The antibody Fv studied here covers a mostly helical surface of a DUF4253 domain-containing protein from Gammaproteobacteria, where acidic side chains lie beside exposed hydrophobic ones.

Target sequence: MNEFDIIKEKKTNGANYDLSSEDIINKLIDWNSKYGVSISHVDHNRFEISFTTLPDNLEALAQDIYSFCPDIIEQGYGCLDEMIEMFEESEQLIPDSIKEQIEGVDLNDDGYGLKVLQNVMSKDKKLVLWWD

Starting design: VH: EVQLQESGPSLVKPSQTLSLTCSVTGDSVTKYVWSWIRKFPGNKLEYMGYISRKGRTHYHPSLKSRISITRDTSKNQYYLQLNSVTTEDTATYYCASLTTGVWGAGTTVTVSS VL: DIVLTQSPATLSVTPGDSVSLSCRASQSYLDYLHWYQQKSHESPRLLIKYTSTLASGIPSRFSGSGSGTDFTLSINSVETEDFGMYFCQQLYFPRYTFGGGTKLEIK

In silico complex, binder last:
């Protein structure tokens, strides 16, 4: 029994990016061999992933995650400047979770979302991966 | 004080492109995140997308293949373009700043042969 | 995507009654839920922002509460001007989602 068989059971996929459940399982097997991974909260287009061991330099892993799951950057970590604009327009304080994610990140730099992703991984060793 | 006004056709034929203008007065179109929302017969509201202060757009996935939101800072306007309309696109269309709660008066568009 | 389910669909009351309208989210997010009122032939009007913050110019008889997936709009002593549609709305970044609405009508 493969520890990632829940992906098949839930039919988890990224169909709008041509990713099948099998593609996701193969990626998880590869990451598991390199870093040690576990998954939870599995649904039809999302799951939480936890890493046991991360490399000292996260740039290559962050790029690999982005290539595998573009929405986490394109609709998430790469758009935090827009989320902050929305809080400011609403005269609402920025949530502490967002402040932590952007710590030390220049939101004016192109591609800042990969730096945010690295911050999140280095702090928690966890991510939610999702395809919209 | 910011005010918004929609303008455009009240009738569009199926398969054509629906084009709407939102005129912004009282502040710059570059100062807020601006959205388009529509209300269907039966009082269901649907968020369509937004354009950010830096001009980046985000669209609802159900519309992504046929929607475009743009702006013209010299005219202080932003726009909705919805391609390949069907009768299911008949609705009242609103421009809005959802973060500040400012809405236009709305414009009703009927898609009919 | 997040689904917002409002209940009841219709609520019939007499002016002076106190009422609660429910909005239930399909999943928890930032507790970042707004309430709007829309009367016939008008645009939506922001009542409550961020679950419990009263919007500018809104009477204190309106209040909001909730967290996680369960949110409530309360109207203490309904006035005749309060009849109309009520919508909840949440920002599930980068998208907004609206509930199906509750119609508040005179009994």
């Amino acid at each position: 029994m493969n520890e990632f068989d829940i992906i098949k059971e839930k039919k988890t996929n990224g169909a709008n990016y041509d990713l099948s459940s099998e593609d996701i399982i193969n990626k998880l097997i590869d990451w598991n061999s390199k870093y040690g991974v576990s998954i939870s909260h599995v649904d039809h287009n999302r799951f939480e992933i936890s890493f046991t061991t991360l490399p000292d330099n996260l740039e290559a892993l962050a790029q690999d995650i982005y290539s595998f799951c573009p929405d986490i950057i394109e609709q998430g970590y790469g758009c935090l400047d827009e989320m902050i604009e929305m809080f400011e327009e609403s005269e609402q304080l920025i949530p502490d979770s967002i402040k932590e994610q952007i710590e030390g990140v220049d939101l004016n730099d192109d591609g800042y979302g990969l730096k945010v992703l690295q911050n999140v991984m280095s702090k928690d060793k966890k991510l939610v991966l999702w395809w919209d | 004080e910011v005010q918004l006004q929609e303008s455009g056709p009240s009738l569009v034929k199926p398969s054509q492109t629906l084009s709407l203008t939102c005129s912004v007065t009282g502040d710059s179109v570059t100062k807020y995140v601006w959205s388009w929302i529509r209300k269907f017969p039966g009082n269901k509201l649907e968020y369509m997308g937004y354009i950010s202060r830096k001009g980046r757009t985000h669209y609802h996935p159900s519309l992504k293949s046929r929607i475009s939101i743009t702006r013209d800072t010299s005219k202080n306007q932003y726009y909705l373009q919805l391609n390949s309309v069907t009768t299911e696109d008949t609705a009242t269309y609103y421009c809005a700043s959802l973060t500040t709660g400012v809405w236009g008066a709305g414009t009703t568009v009927t898609v009919s042969s | 995507d997040i689904v917002l389910t409002q209940s009841p669909a219709t609520l019939s009351v007499t002016p002076g009654d106190s009422v609660s309208l429910s909005c239930r989210a399909s999943q928890s997010y930032l507790d970042y839920l707004h309430w709007y009122q829309q009367k016939s032939h008008e645009s939506p009007r922001l009542l409550i922002k961020y679950t419990s913050t009263l919007a500018s110019g809104i009477p204190s008889r309106f209040s909001g509460s909730g967290s996680g997936t369960d949110f409530t709009l309360s109207i203490n002593s309904v006035e005749t001007e309060d009849f109309g549609m009520y919508f909840c709305q949440q920002l599930y970044f980068p998208r907004y989602t609206f509930g199906g609405g509750t119609k508040l009508e005179i009994k």

All structures and outcomes here are computed predictions, not measurements. Numbering is sequential along each chain, and the antibody's residues are marked heavy-chain or light-chain. Each round pairs two substitutions, which share the outcome, and is compared with the running best, initially the starting design.

What happens with heavy-chain S52G and T100R, where the serine rests against target Glu82 and the threonine grazes Glu89? The pair is predicted to be very harmful, and no reliable complex emerges. Glycine may loosen its loop, or arginine may not fit.

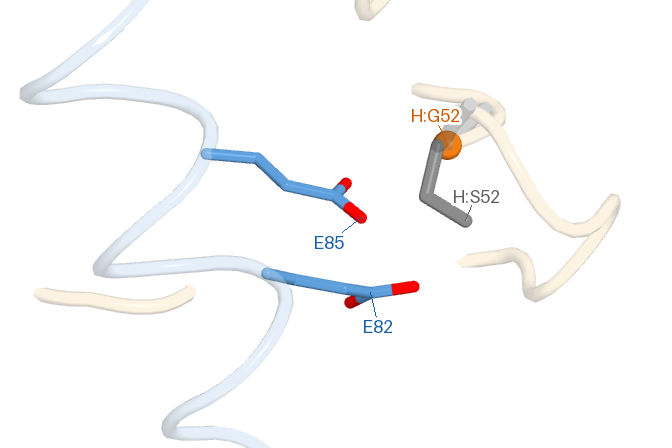
Heavy-chain S52G is shown near target Glu82 and Glu85, with the old side chain gray, the new orange and the target blue. Here and below, any dashes link polar atoms that lie close in one sampled model; a bond that most other predictions lack is treated as absent in the text.

Can light-chain Y32H and R95K replace a tyrosine lying against target Phe87 and an arginine salt-bridged to Asp132? They are predicted to be very harmful, leaving the pose uncertain. Lysine keeps the charge, so arginine's shape or the tyrosine's packing may matter.

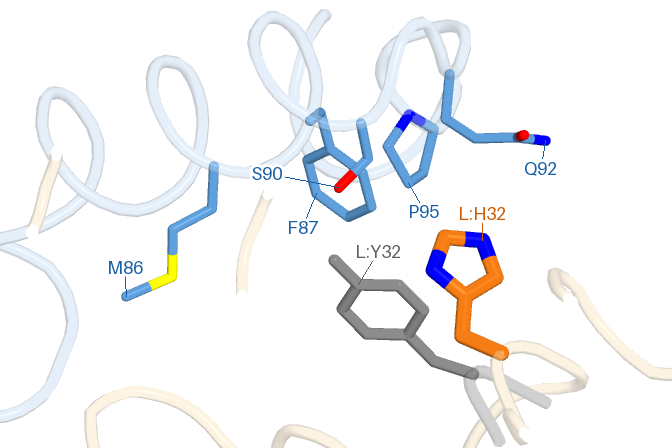
Light-chain Y32H is overlaid on the earlier design's pose, near target Phe87 and Pro95.

How about light-chain Y29F and R95H, changing a tyrosine that brushes target Met83 and the same arginine at Asp132? Again the prediction is very harmful, with no dependable placement. Histidine, shorter and mostly neutral, probably cannot maintain the salt bridge.

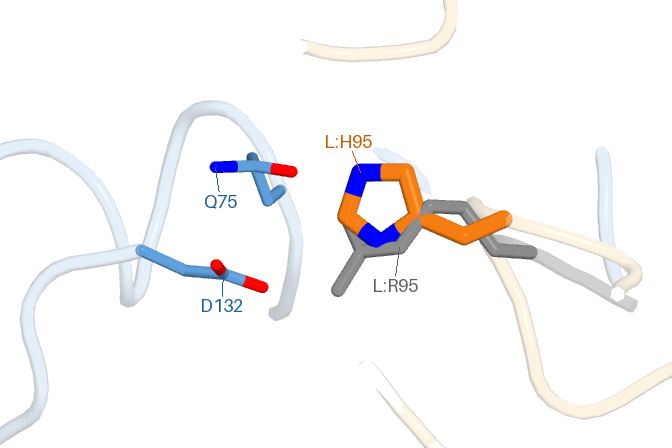
Light-chain R95H appears beside target Gln75 and Asp132.

What do light-chain Y92F and P94T do in CDR-L3, where the tyrosine skims target Arg46 and the proline meets Gln75? They are predicted to be very helpful and give a new running best. The phenylalanine lies against target Trp130 and the threonine against Met86, while light-chain Tyr29 engages target Leu80 and Met83. Removing a hydroxyl and a rigid proline may let the loop settle onto hydrophobic surface.

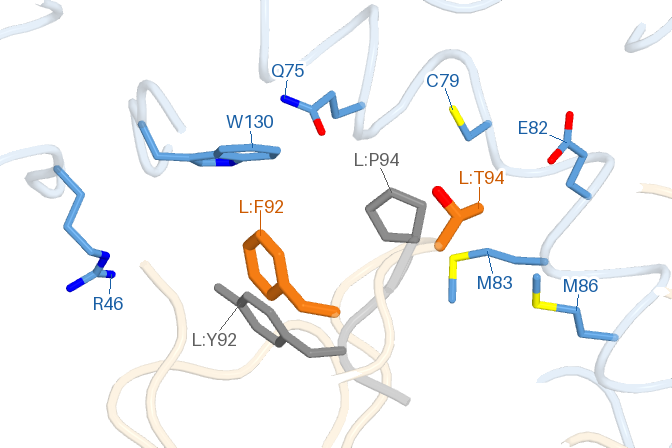
Light-chain Y92F and P94T are drawn with target Arg46, Gln75, Met86 and Trp130.

How do heavy-chain R56K and light-chain F93N fare, when the arginine pairs with target Glu82 and the phenylalanine nestles among Gly76, Tyr77, Leu80, Met83 and Trp130? This round is predicted to be harmful. Lysine preserves the salt bridge, but asparagine reaches only target Gln75 and Trp130, so lost hydrophobic packing is the likelier cause.

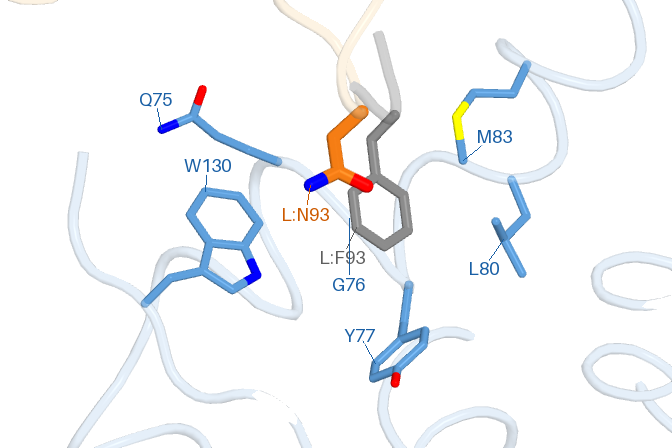
Light-chain F93N is shown among target Tyr77, Leu80, Met83 and Trp130.

What if light-chain T94H and R95K replace the threonine on target Met86 and the arginine bonded to Gln75 and Asp132? The change is predicted to be very harmful. Histidine contacts target Cys79 and the Gln75 backbone, while lysine retains only the Asp132 bridge. A bulky ring and the loss of arginine's branched hydrogen-bonding tip may unsettle the loop.

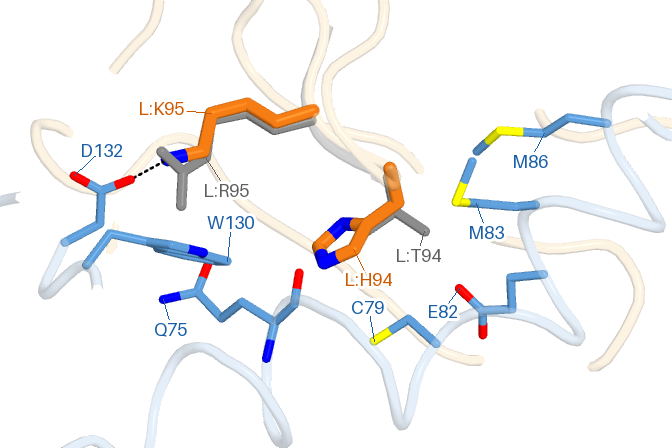
Light-chain T94H and R95K appear with target Gln75, Cys79, Met86 and Asp132.

What follows from light-chain L30M and Y32D in CDR-L1, where both old residues touch target Phe87 and Pro95, and the leucine also meets Ile98? They are predicted to be harmless but bring no gain, so the running best stands. Methionine keeps the leucine's contacts, while aspartate only grazes target Met83 and Phe87, suggesting the aromatic ring is dispensable.

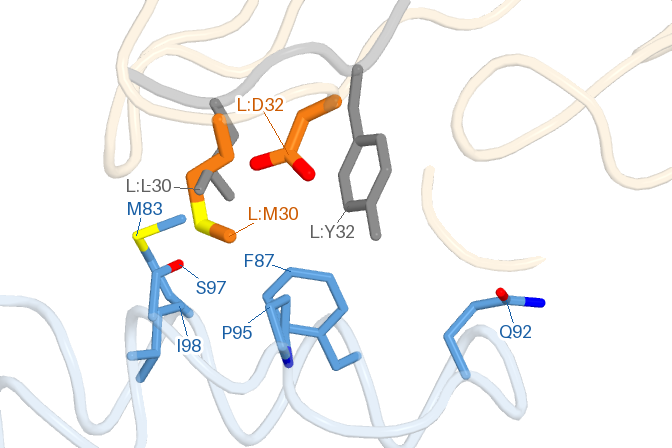
Light-chain L30M and Y32D are drawn near target Phe87, Pro95 and Ile98.

How does the interface take heavy-chain V33F and light-chain L91Q, when both old residues contact target Met86 and the valine also holds Glu89? The pair is predicted to be helpful and is carried forward. Phenylalanine spreads across target Glu82, Glu85, Met86 and Glu89, while glutamine makes only glancing contact. Broader coverage of the helix may explain the gain, since even glutamates offer carbon surface for packing.

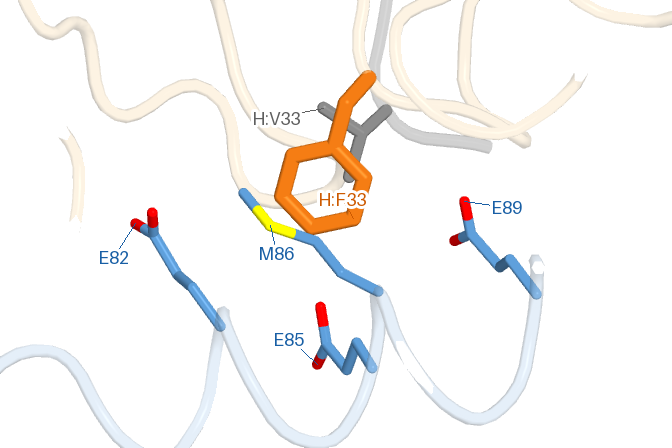
Heavy-chain V33F is shown with target Glu82, Glu85, Met86 and Glu89.

What about heavy-chain T99S and light-chain T94P, when the first threonine engages target Met86, Glu89 and Ser90, and the second now touches Cys79? Together they are predicted to be very harmful. Serine holds only target Glu89, proline returns to Gln75, and light-chain Phe92 leaves target Trp130. The missing methyl group probably costs packing, and proline may restore CDR-L3's earlier arrangement.

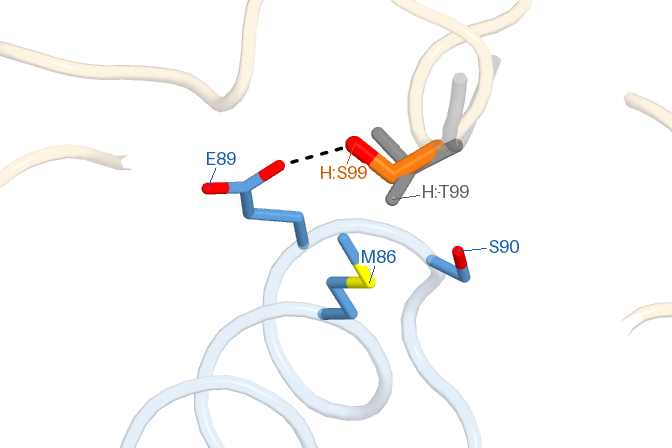
Heavy-chain T99S appears beside target Met86, Glu89 and Ser90.

Where do heavy-chain K54N and light-chain Q91Y lead, given that the lysine bridges target Asp81 and Glu85 and the glutamine skims Met83 and Met86? The result is predicted to be harmful. Asparagine gives up both salt bridges and tyrosine finds no lasting partner. Removing positive charge beside this acidic patch is a plausible cause.

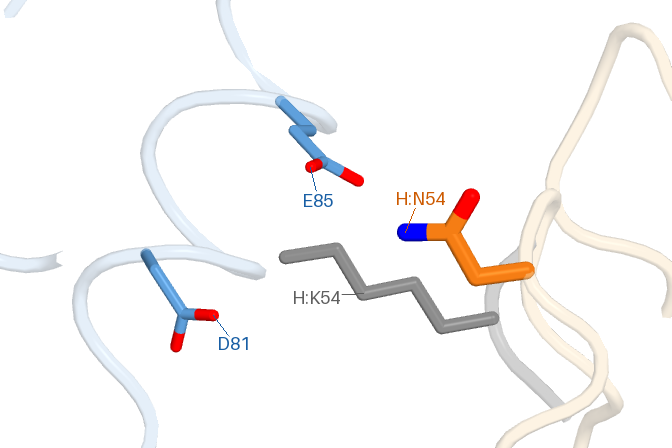
Heavy-chain K54N is drawn with target Asp81 and Glu85.

What comes of heavy-chain H58R and light-chain Y32L, replacing a histidine hydrogen-bonded to target Glu82 and a tyrosine against Met83, Phe87 and Pro95? Predicted to be helpful, the pair joins the running best. Arginine forms a salt bridge with target Glu82 and a hydrogen bond to the Glu74 backbone, while leucine keeps Phe87. The added charge and reach may outweigh the reduced packing.

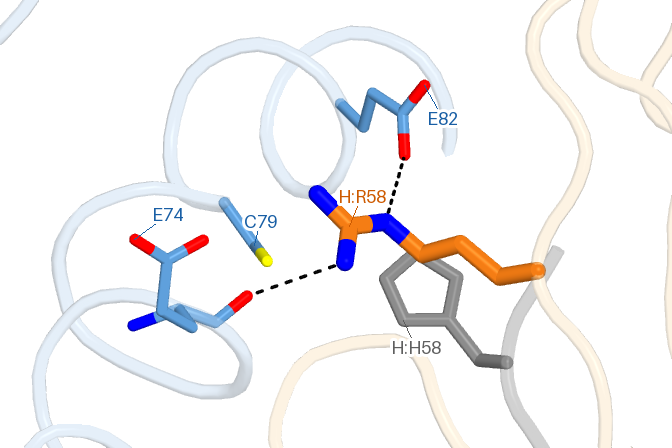
Heavy-chain H58R is shown near target Glu74, Cys79 and Glu82.

Do heavy-chain T99R and light-chain F93R suit the threonine's place by target Met86, Glu89 and Ser90 and the phenylalanine's among Tyr77, Leu80, Met83 and Trp130? They are predicted to be very harmful, and the antibody cannot be placed with confidence. Long, charged side chains probably fit poorly in these packed sites, even on an acidic target.

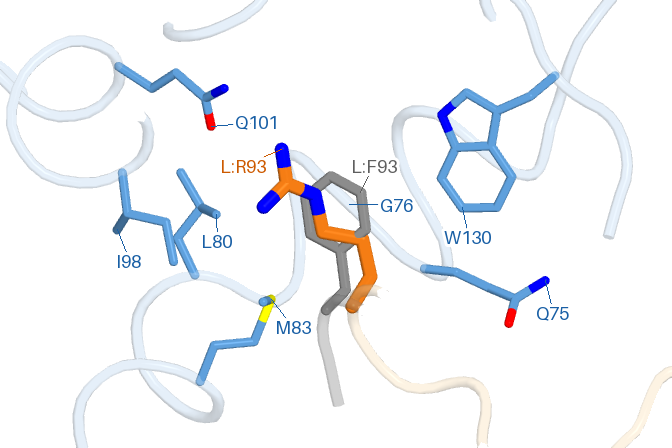
Light-chain F93R appears among target Leu80, Met83 and Trp130.

How do light-chain L32M and Q91L compare with a leucine on target Phe87 and a glutamine just brushing Met83 and Met86? They are predicted to be harmful. Methionine adds target Met83 and the new leucine meets Met86, although some packing on Glu82 is lost elsewhere. The contacts do not clearly explain the decline.

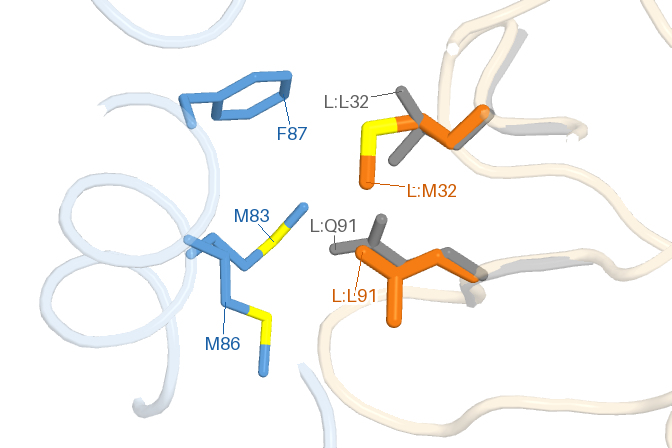
Light-chain L32M and Q91L are drawn with target Met83, Met86 and Phe87.

What is the effect of heavy-chain S52H and light-chain T53L, where the old residues lightly touch target Glu82 and Gln92, respectively? The pair is predicted to be harmless, about level with the running best, and is not kept. Leucine stays peripheral, and histidine hydrogen-bonds to target Glu85 as heavy-chain Lys54 loses its bridge there. Gains and losses may cancel.

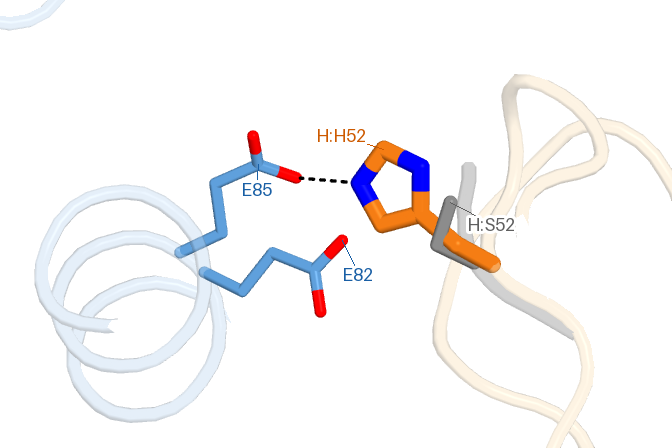
Heavy-chain S52H is shown beside target Glu82 and Glu85.

What do light-chain L32F and Y96H bring, replacing the leucine on target Phe87 and a tyrosine that grazes Met86? This combination is predicted to be harmful. Phenylalanine covers target Met83, Phe87 and Pro95, histidine makes no stable contact, and light-chain Tyr29 loses target Leu80, Met83 and Ile98. The new packing may come at that neighbor's expense.

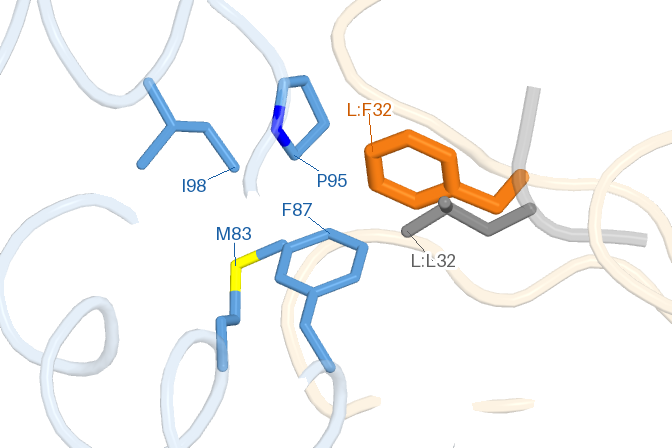
Light-chain L32F appears with target Met83, Phe87, Pro95 and Ile98.

The best design overall comes from the eleventh round and is predicted to be far better than the start. It carries heavy-chain V33F and H58R with light-chain Y32L, L91Q, Y92F and P94T.

Final design: VH: EVQLQESGPSLVKPSQTLSLTCSVTGDSVTKYFWSWIRKFPGNKLEYMGYISRKGRTRYHPSLKSRISITRDTSKNQYYLQLNSVTTEDTATYYCASLTTGVWGAGTTVTVSS VL: DIVLTQSPATLSVTPGDSVSLSCRASQSYLDLLHWYQQKSHESPRLLIKYTSTLASGIPSRFSGSGSGTDFTLSINSVETEDFGMYFCQQQFFTRYTFGGGTKLEIK

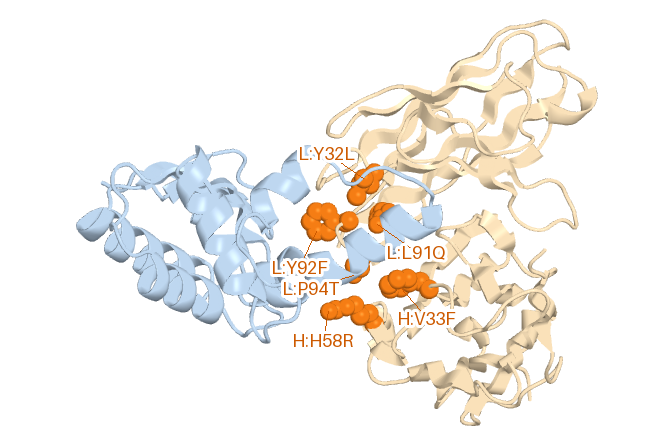
The final complex is shown with the target pale blue, the antibody pale orange and the side chains that differ from the start as orange spheres.

Against this target, the predictions favor positive side chains facing the acids: heavy-chain Arg53, Lys54, Arg56 and Arg58 along target Glu82, Glu85 and Glu89, and light-chain Arg95 at target Asp132. They favor aromatic packing as well, with heavy-chain Phe33 and Tyr50 over target Met86, light-chain Phe92 and Phe93 at target Trp130, and light-chain Tyr29 on target Leu80 and Met83. Compact threonines suit heavy-chain position 99 and light-chain position 94, and leucine suffices at light-chain position 32.

Although every substitution was judged with a partner, the predictions argue against polar or charged residues at light-chain position 93, proline or histidine at light-chain position 94, and replacing light-chain Arg95 or heavy-chain Lys54. They also caution against adding contacts at one position while giving up others nearby.